Target: Dihydrolipoyllysine-residue acetyltransferase component of pyruvate dehydrogenase complex, from Bacteria (the sequence may be one domain of it).

Target sequence: MTKEITLPRLGETMEEGKISKWIIKEGDSFARGQIIAEIETDKTTVELPALEDGTLKKIVAPEGQDTKVGEVIALVE

Starting nanobody, numbered straight along the chain: DVQLQASGGGSVQAGGSLRLSCVASQNLDLFILLGWYRQVPGSQRERVALIVDDVTSYAGSVEGRFTISRDNAKNSIYLQMNNLKPEDSAVYYCRARGPNAYWGQGTQVTVSS

In silico complex, binder last:
Amino acid sequence: MTKEITLPRLGETMEEGKISKWIIKEGDSFARGQIIAEIETDKTTVELPALEDGTLKKIVAPEGQDTKVGEVIALVE
Amino acid sequence: DVQLQASGGGSVQAGGSLRLSCVASQNLDLFILLGWYRQVPGSQRERVALIVDDVTSYAGSVEGRFTISRDNAKNSIYLQMNNLKPEDSAVYYCRARGPNAYWGQGTQVTVSS
């Protein structure tokens, strides 16, 4: 079953963020707690951990693109 | 700029079917994400179905009943909705997202019990 990862609110006032780096690539498996991306916010760069085990199917928000909180950034399985 | 024109909504009895269409003013290959969302008054829009390249994803509440598809030659995105339930009643919006994101104007779906 394909699921989505959305850009979470990583700061109290965050409205947008940017994937500065995808740590994993399409086809990679990952474990809950594994860092899968780095997010640049208006205040700092933070690491994004996976909330569940999975496999990265598609990147939706490419590196460098501003993305609003709540938007889909990846499809996983 | 990009325009999305949604159509195909209407009223139907529970158990019935509807097919929504969304015509884009640009080639669909310009967008990484194509999809359908829906909104009930007082709530946020919720994802119903997405296409990212050739991978589809569905909300759990519609999986097995709804099918998203695309026809690049017609610049069109479709949502086939089968076995409709009253809880599927909403305004349905198509979406296309690449560097910029665009919404259609919405089409009302009403399902009577």

Nothing here was measured at the bench: the structures and the effects of every change are computed predictions.

### Variant 1: T56S

Scored T56S on the starting nanobody. Predicted verdict: a plain gain. Position 56 is in CDR2, and both the old threonine and the new serine made only marginal contact with the target's Thr2. The change trims one methyl group and keeps the hydroxyl. The one difference elsewhere was in CDR1, where the binder's Ile32 now also rested against the target's Pro62, while CDR2 Val52 lost its contact with the target's Val60. That is roughly an even trade, so the contacts don't really explain the gain. T56S was carried forward and became the current lead.

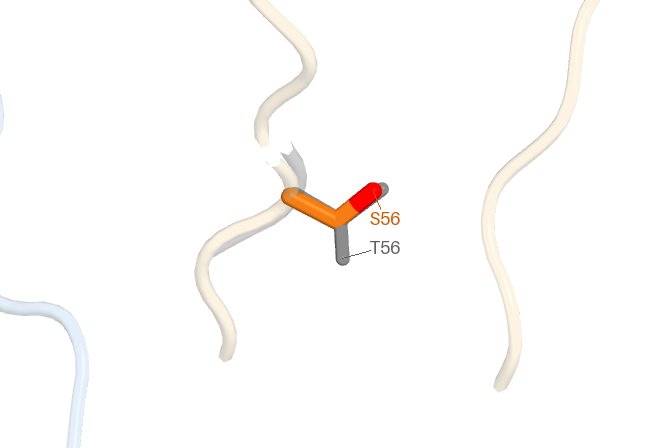
Close-up of T56S, with the old side chain in gray and the new one in orange; no target residue (blue) is close enough to be drawn. These views use one predicted model apiece and draw its polar contacts as dashes; a bond that most other predictions lack is treated as absent in the text.

### Variant 2: S57A

Following S57A, the target was predicted to be bound better than by the current lead, again by a plain margin. The binder's Ser57, next door in CDR2, lay against the target's Thr2, and its side chain hydrogen-bonded to that residue's backbone and to Glu4. Ala57 kept the contact with Thr2 but had no hydroxyl, so both hydrogen bonds went. On a simple count of interactions this should have hurt. One inference is that a small nonpolar side chain suits this spot, and that the hydrogen bonds did not repay the cost of stripping water from the polar groups. S57A joined T56S in the current lead.

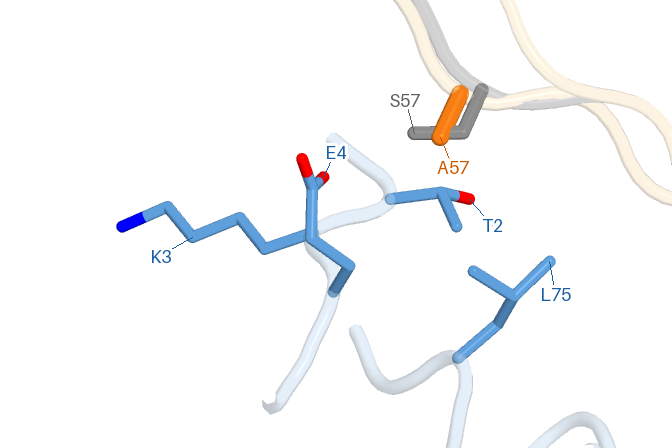
Close-up of S57A, with the target's Thr2, Lys3, Glu4 and Leu75 drawn.

### Variant 3: D53N

For the D53N variant, the interface with the target was predicted to bind worse, a plain loss. Asp53 is a CDR2 residue that sat against the target's Lys58 and formed a salt bridge with it. Asparagine is almost the same size but carries no charge. In the model the salt bridge disappeared, Asn53 made only slight contact with Lys58, and the binder's Ile32 drifted off the target's Pro62. Because the shape hardly changes, the missing negative charge is the likeliest reason. The current lead kept Asp53.

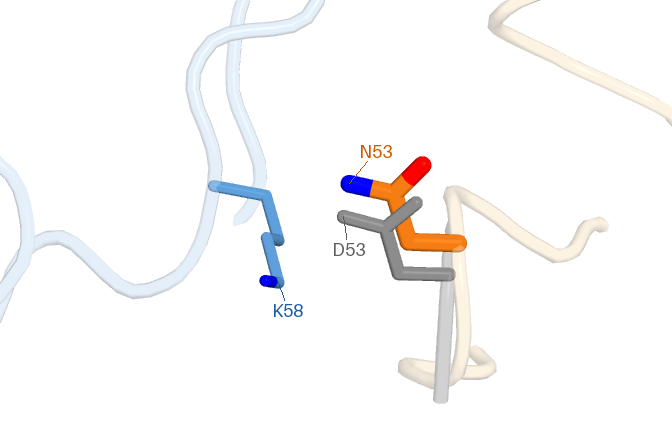
Close-up of D53N, with the target's Lys58 drawn.

### Variant 4: D54G

Should the binder carry D54G, its affinity for the target was expected to fall, by a plain margin. Asp54 follows Asp53 in CDR2 and only grazed the target's Lys58 in the current lead. Gly54 has no side chain and made no lasting contact. Elsewhere, the binder's Val52 regained the target's Val60 and Ile32 lost Pro62. The direct contact given up was small, so the contacts account for the loss only in part; a plausible contribution is the removal of a negative charge near a lysine. Asp54 stayed in the current lead.

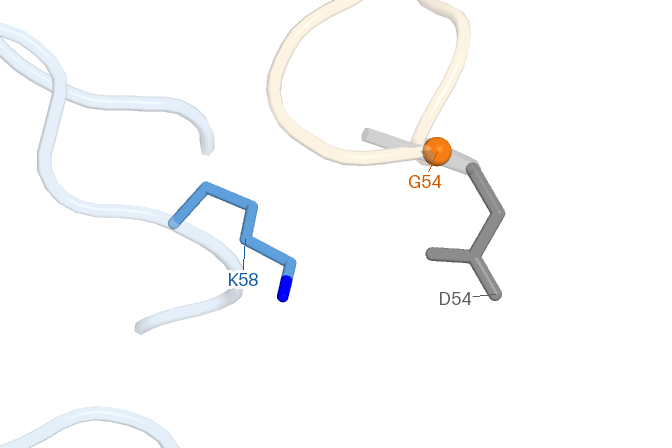
Close-up of D54G, with the target's Lys58 drawn.

### Variant 5: D53Y

Scored D53Y on the current lead. Predicted verdict: a large loss. This put a big aromatic ring in CDR2 where Asp53 had held its salt bridge with the target's Lys58. The model could not place Tyr53 reliably, so there are no new contacts to read. What can be said is that tyrosine has no negative charge to offer the lysine, and it is also much bulkier than aspartate. The drop was larger than for D53N, which hints that size added to the problem. The current lead was unchanged.

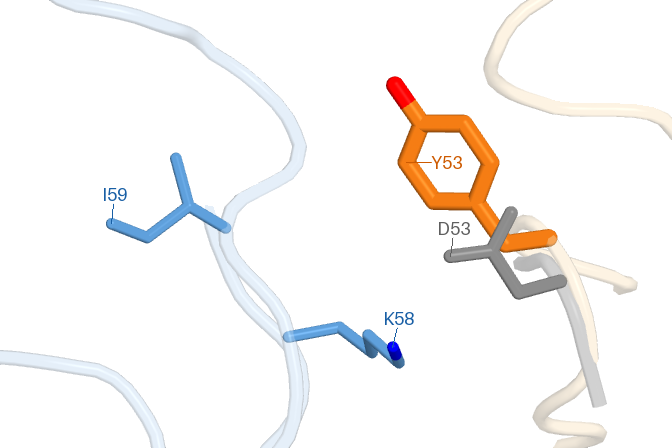
Close-up of D53Y, with the target's Lys58 and Ile59 drawn.

### Variant 6: I32V

Following I32V, the target was predicted to be bound about as well as by the current lead. Ile32 is in CDR1 and rested against the target's Val60 and Pro62, a greasy patch. Valine is also greasy but one carbon shorter; it held on to Val60 and let go of Pro62. The likely reading is that the nonpolar contact with Val60 is enough here, and that the extra reach to Pro62 adds little by itself. With no predicted advantage, the change was not carried forward, and Ile32 remained.

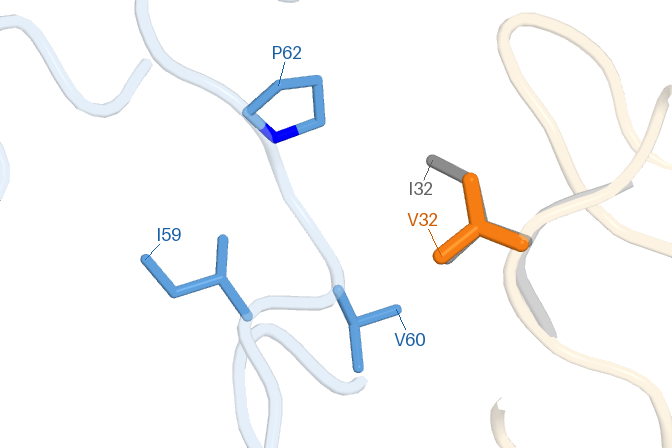
Close-up of I32V, with the target's Ile59, Val60 and Pro62 drawn.

### Variant 7: D53S

For the D53S variant, the interface with the target was predicted to bind worse, a plain loss. This was a small, polar, uncharged replacement at the same CDR2 position. Ser53 only skimmed the target's Lys58, where Asp53 had made a salt bridge. The neighbouring Asp54 picked up a salt bridge with Lys58 in its place, and Val52 regained the target's Val60, while Ile32 lost Pro62. Even so, the variant fell short, which suggests that a charge at 54 does not fully stand in for one at 53. Asp53 stayed.

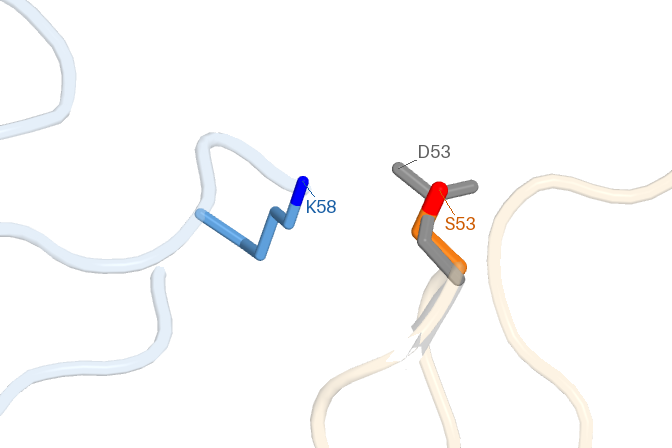
Close-up of D53S, with the target's Lys58 drawn.

### Variant 8: A57N

Should the binder carry A57N, its affinity for the target was expected to fall, and by a large margin. The current lead had Ala57 in CDR2, lying against the target's Thr2. Asparagine is larger and strongly polar, and the model gave it no dependable position, so its contacts can't be described. Alongside S57A, the result fits a site that favors a small, nonpolar side chain, though this variant can't separate size from polarity. Ala57 was retained.

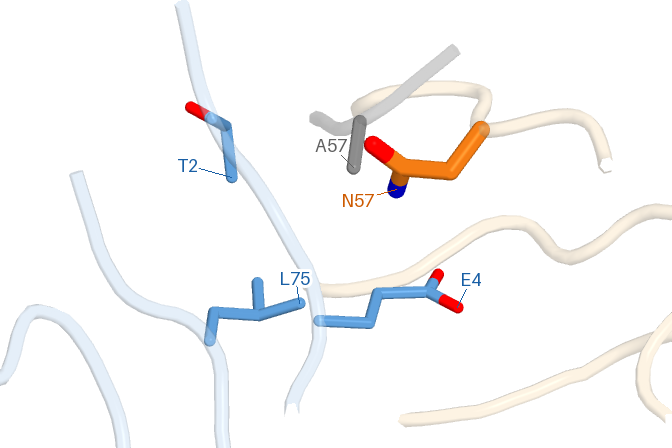
Close-up of A57N, with the target's Thr2, Glu4 and Leu75 drawn.

### Variant 9: R97K

Scored R97K on the current lead. Predicted verdict: a plain loss. Arg97 is in CDR3, where it lay along the target's Glu71, formed a salt bridge with it, and used its side chain to hydrogen-bond to the backbone of Val72. Lys97 still touched Glu71, but the salt bridge and the hydrogen bond were both gone. The framework residue Glu63 gained contact with the target's Met1, which did not make up the difference. Both side chains are positive, so charge alone doesn't seem to be enough; arginine's greater capacity for hydrogen bonding is the probable difference. Arg97 was kept.

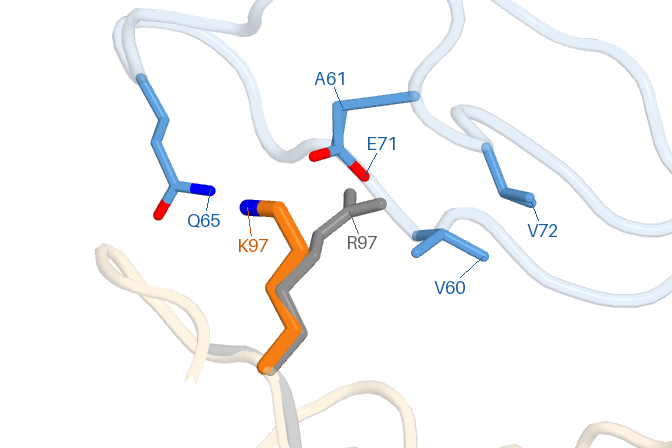
Close-up of R97K, with the target's Val60, Ala61, Gln65, Glu71 and Val72 drawn.

### Variant 10: V52I

Following V52I, the target was predicted to be bound much worse than by the current lead. Val52, in CDR2, nestled against the target's Lys58 and Leu75. Isoleucine is just as greasy and only one carbon larger, yet the model could not settle it in a trustworthy position. Since polarity barely changes, the added bulk is the natural suspect: there may be no room for it. The current lead went on with Val52.

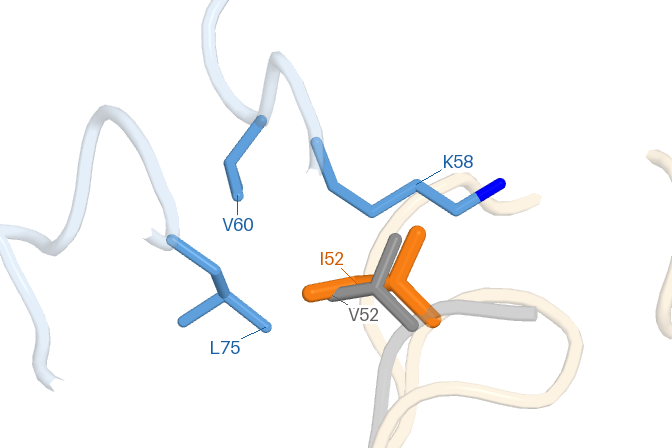
Close-up of V52I, with the target's Lys58, Val60 and Leu75 drawn.

### Variant 11: D29S

For the D29S variant, the interface with the target was predicted to bind no differently. Asp29 is in CDR1 and had no lasting contact with the target; Ser29 had none either. The only shift was elsewhere, with the binder's Glu63 now touching the target's Met1. Losing a negative charge here seems to cost nothing, presumably because the side chain is not near enough to a partner for it to matter. Asp29 stayed in the current lead.

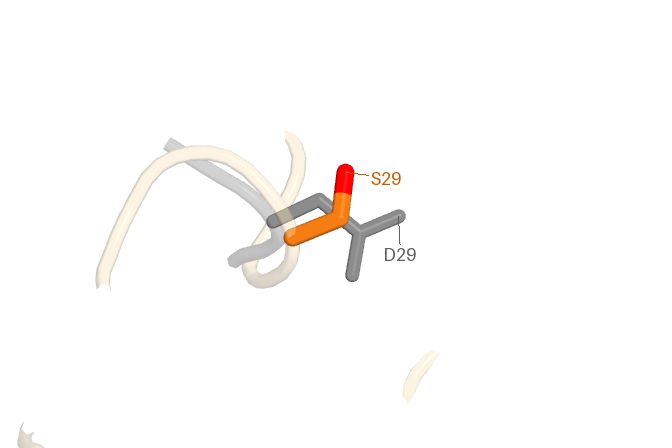
Close-up of D29S; no target residue is close enough to be drawn.

### Variant 12: Y58F

Should the binder carry Y58F, its affinity for the target was expected to hold steady. Tyr58, at the end of CDR2, had a fleeting contact with the target's Met1. Phe58 keeps the aromatic ring, drops the hydroxyl, and lost even that. The tyrosine hydroxyl was therefore probably doing little for binding. The change was not carried forward.

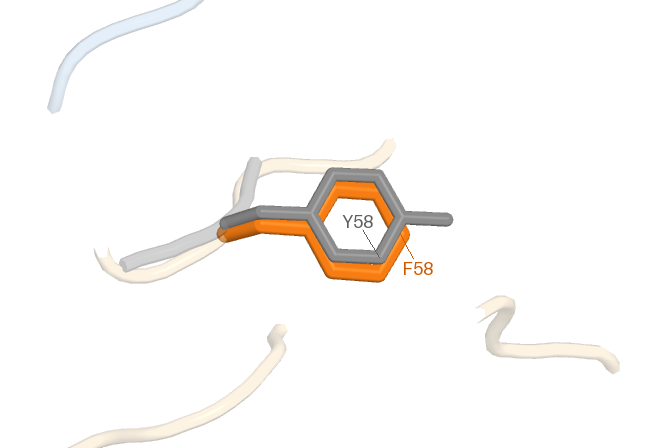
Close-up of Y58F; no target residue is close enough to be drawn.

### Variant 13: D53W

Scored D53W on the current lead. Predicted verdict: a large loss. Here the largest aromatic side chain took the place of Asp53, the CDR2 partner of the target's Lys58. Trp53 made no stable contact with the target at all. Asp54 formed a salt bridge with Lys58, as it had in D53S, and again this was not enough. The pattern matches D53Y: the charge is gone, and a bulky ring appears to make matters worse than a small neutral residue does. Asp53 stayed.

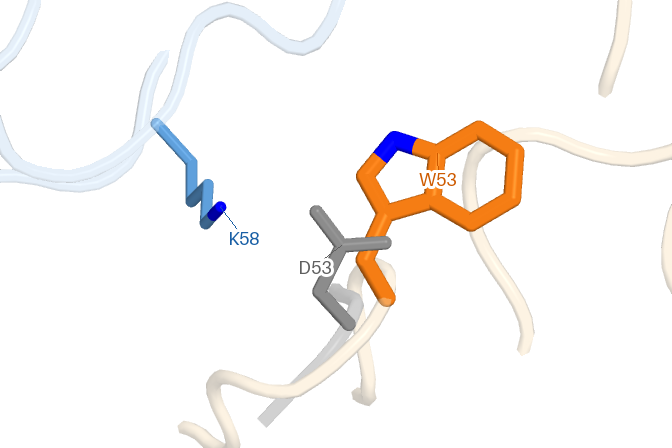
Close-up of D53W, with the target's Lys58 drawn.

### Variant 14: G98T

Following G98T, the target was predicted to be bound worse than by the current lead, by a plain margin. Gly98 is in CDR3 and had a light contact with the target's Gln65. Thr98 lost it, although the next residue, Pro99, moved onto Gln65 instead. Ile32, over in CDR1, came away from Pro62. Threonine brings a side chain where glycine has none, and that extra bulk may have disturbed the loop, but the contacts give only a partial explanation. Gly98 was kept.

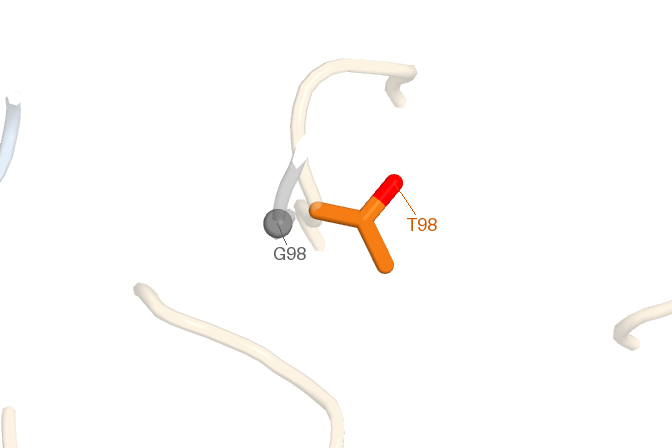
Close-up of G98T; no target residue is close enough to be drawn.

### Variant 15: R97S

For the R97S variant, the interface with the target was predicted to bind much worse. Arg97 supplied the CDR3 salt bridge with the target's Glu71 and the side-chain hydrogen bond to the backbone of Val72. Serine is short and uncharged, and its position could not be modelled reliably. The loss was larger than for R97K, which at least preserved the positive charge and some contact with Glu71. That ordering suggests both length and charge count here. Arg97 remained.

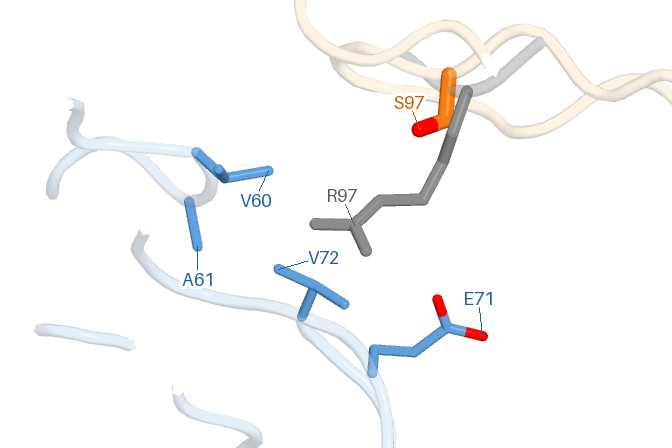
Close-up of R97S, with the target's Val60, Ala61, Glu71 and Val72 drawn.

### Variant 16: V52A

Should the binder carry V52A, its affinity for the target was expected to rise, by a large margin. Ala52 kept the contact with the target's Lys58 but gave up the one with Leu75. Around it, contacts grew: the binder's Leu50 reached Val72, Val55 reached Lys57, and the Arg97 side chain added a hydrogen bond to the backbone of Val60, though it lay less closely along Glu71. A smaller side chain at 52 probably lets the neighbouring residues settle closer, in keeping with the poor showing of the larger isoleucine. V52A was carried forward with T56S and S57A.

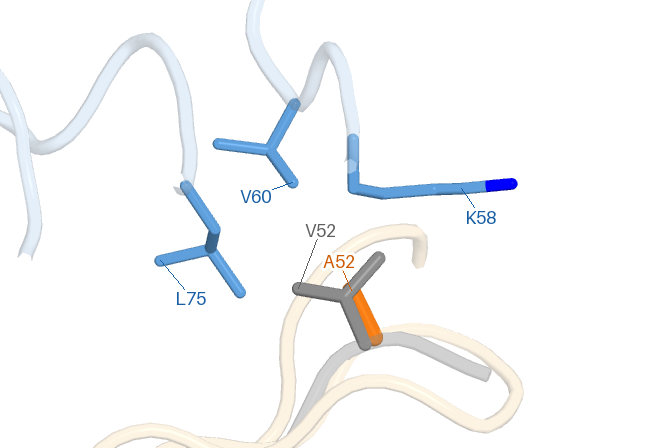
Close-up of V52A, with the target's Lys58, Val60 and Leu75 drawn.

That makes the best design overall the starting nanobody with T56S + S57A + V52A, predicted to bind far better than the start.

Best design: DVQLQASGGGSVQAGGSLRLSCVASQNLDLFILLGWYRQVPGSQRERVALIADDVSAYAGSVEGRFTISRDNAKNSIYLQMNNLKPEDSAVYYCRARGPNAYWGQGTQVTVSS

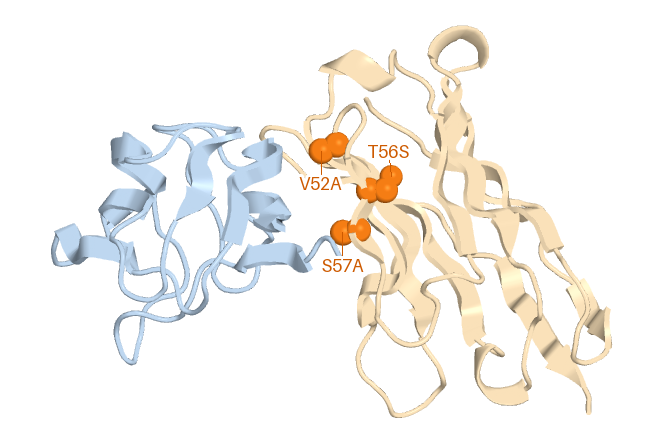
The whole final complex, with the target in pale blue, the binder in pale orange, and the side chains that differ from the start as orange spheres.

### What this target wants from a binder

The predictions favor matching charge to charge at two places. Facing the target's Lys58, position 53 wants aspartate: neutral Asn and Ser were worse, and bulky Tyr and Trp much worse. Asp54 next to it is also worth keeping. Facing Glu71 and Val72, position 97 wants arginine; lysine was a poor substitute and serine a worse one.

Between these, CDR2 should stay slim. At position 52 the predictions ran Ala over Val over Ile, and at position 57 they favored alanine over serine, with asparagine far behind. Serine was preferred to threonine at 56, for reasons the contacts leave open. In CDR3, glycine at 98 did better than threonine.

Position 32 needs a greasy side chain against Val60, and Ile or Val will serve. Positions 29 and 58 tolerated their changes and look like poor places to seek affinity. Leu33, Arg47, Leu50, Val55 and Arg95 also touch the target in the best design, but none was varied, so their importance is presumed.

The things to avoid are losing charge opposite Lys58 or Glu71, and adding bulk at 52, 53 or 57. Counting contacts is a weak guide too: S57A and V52A each gave up direct interactions at their own positions, yet were predicted to improve binding.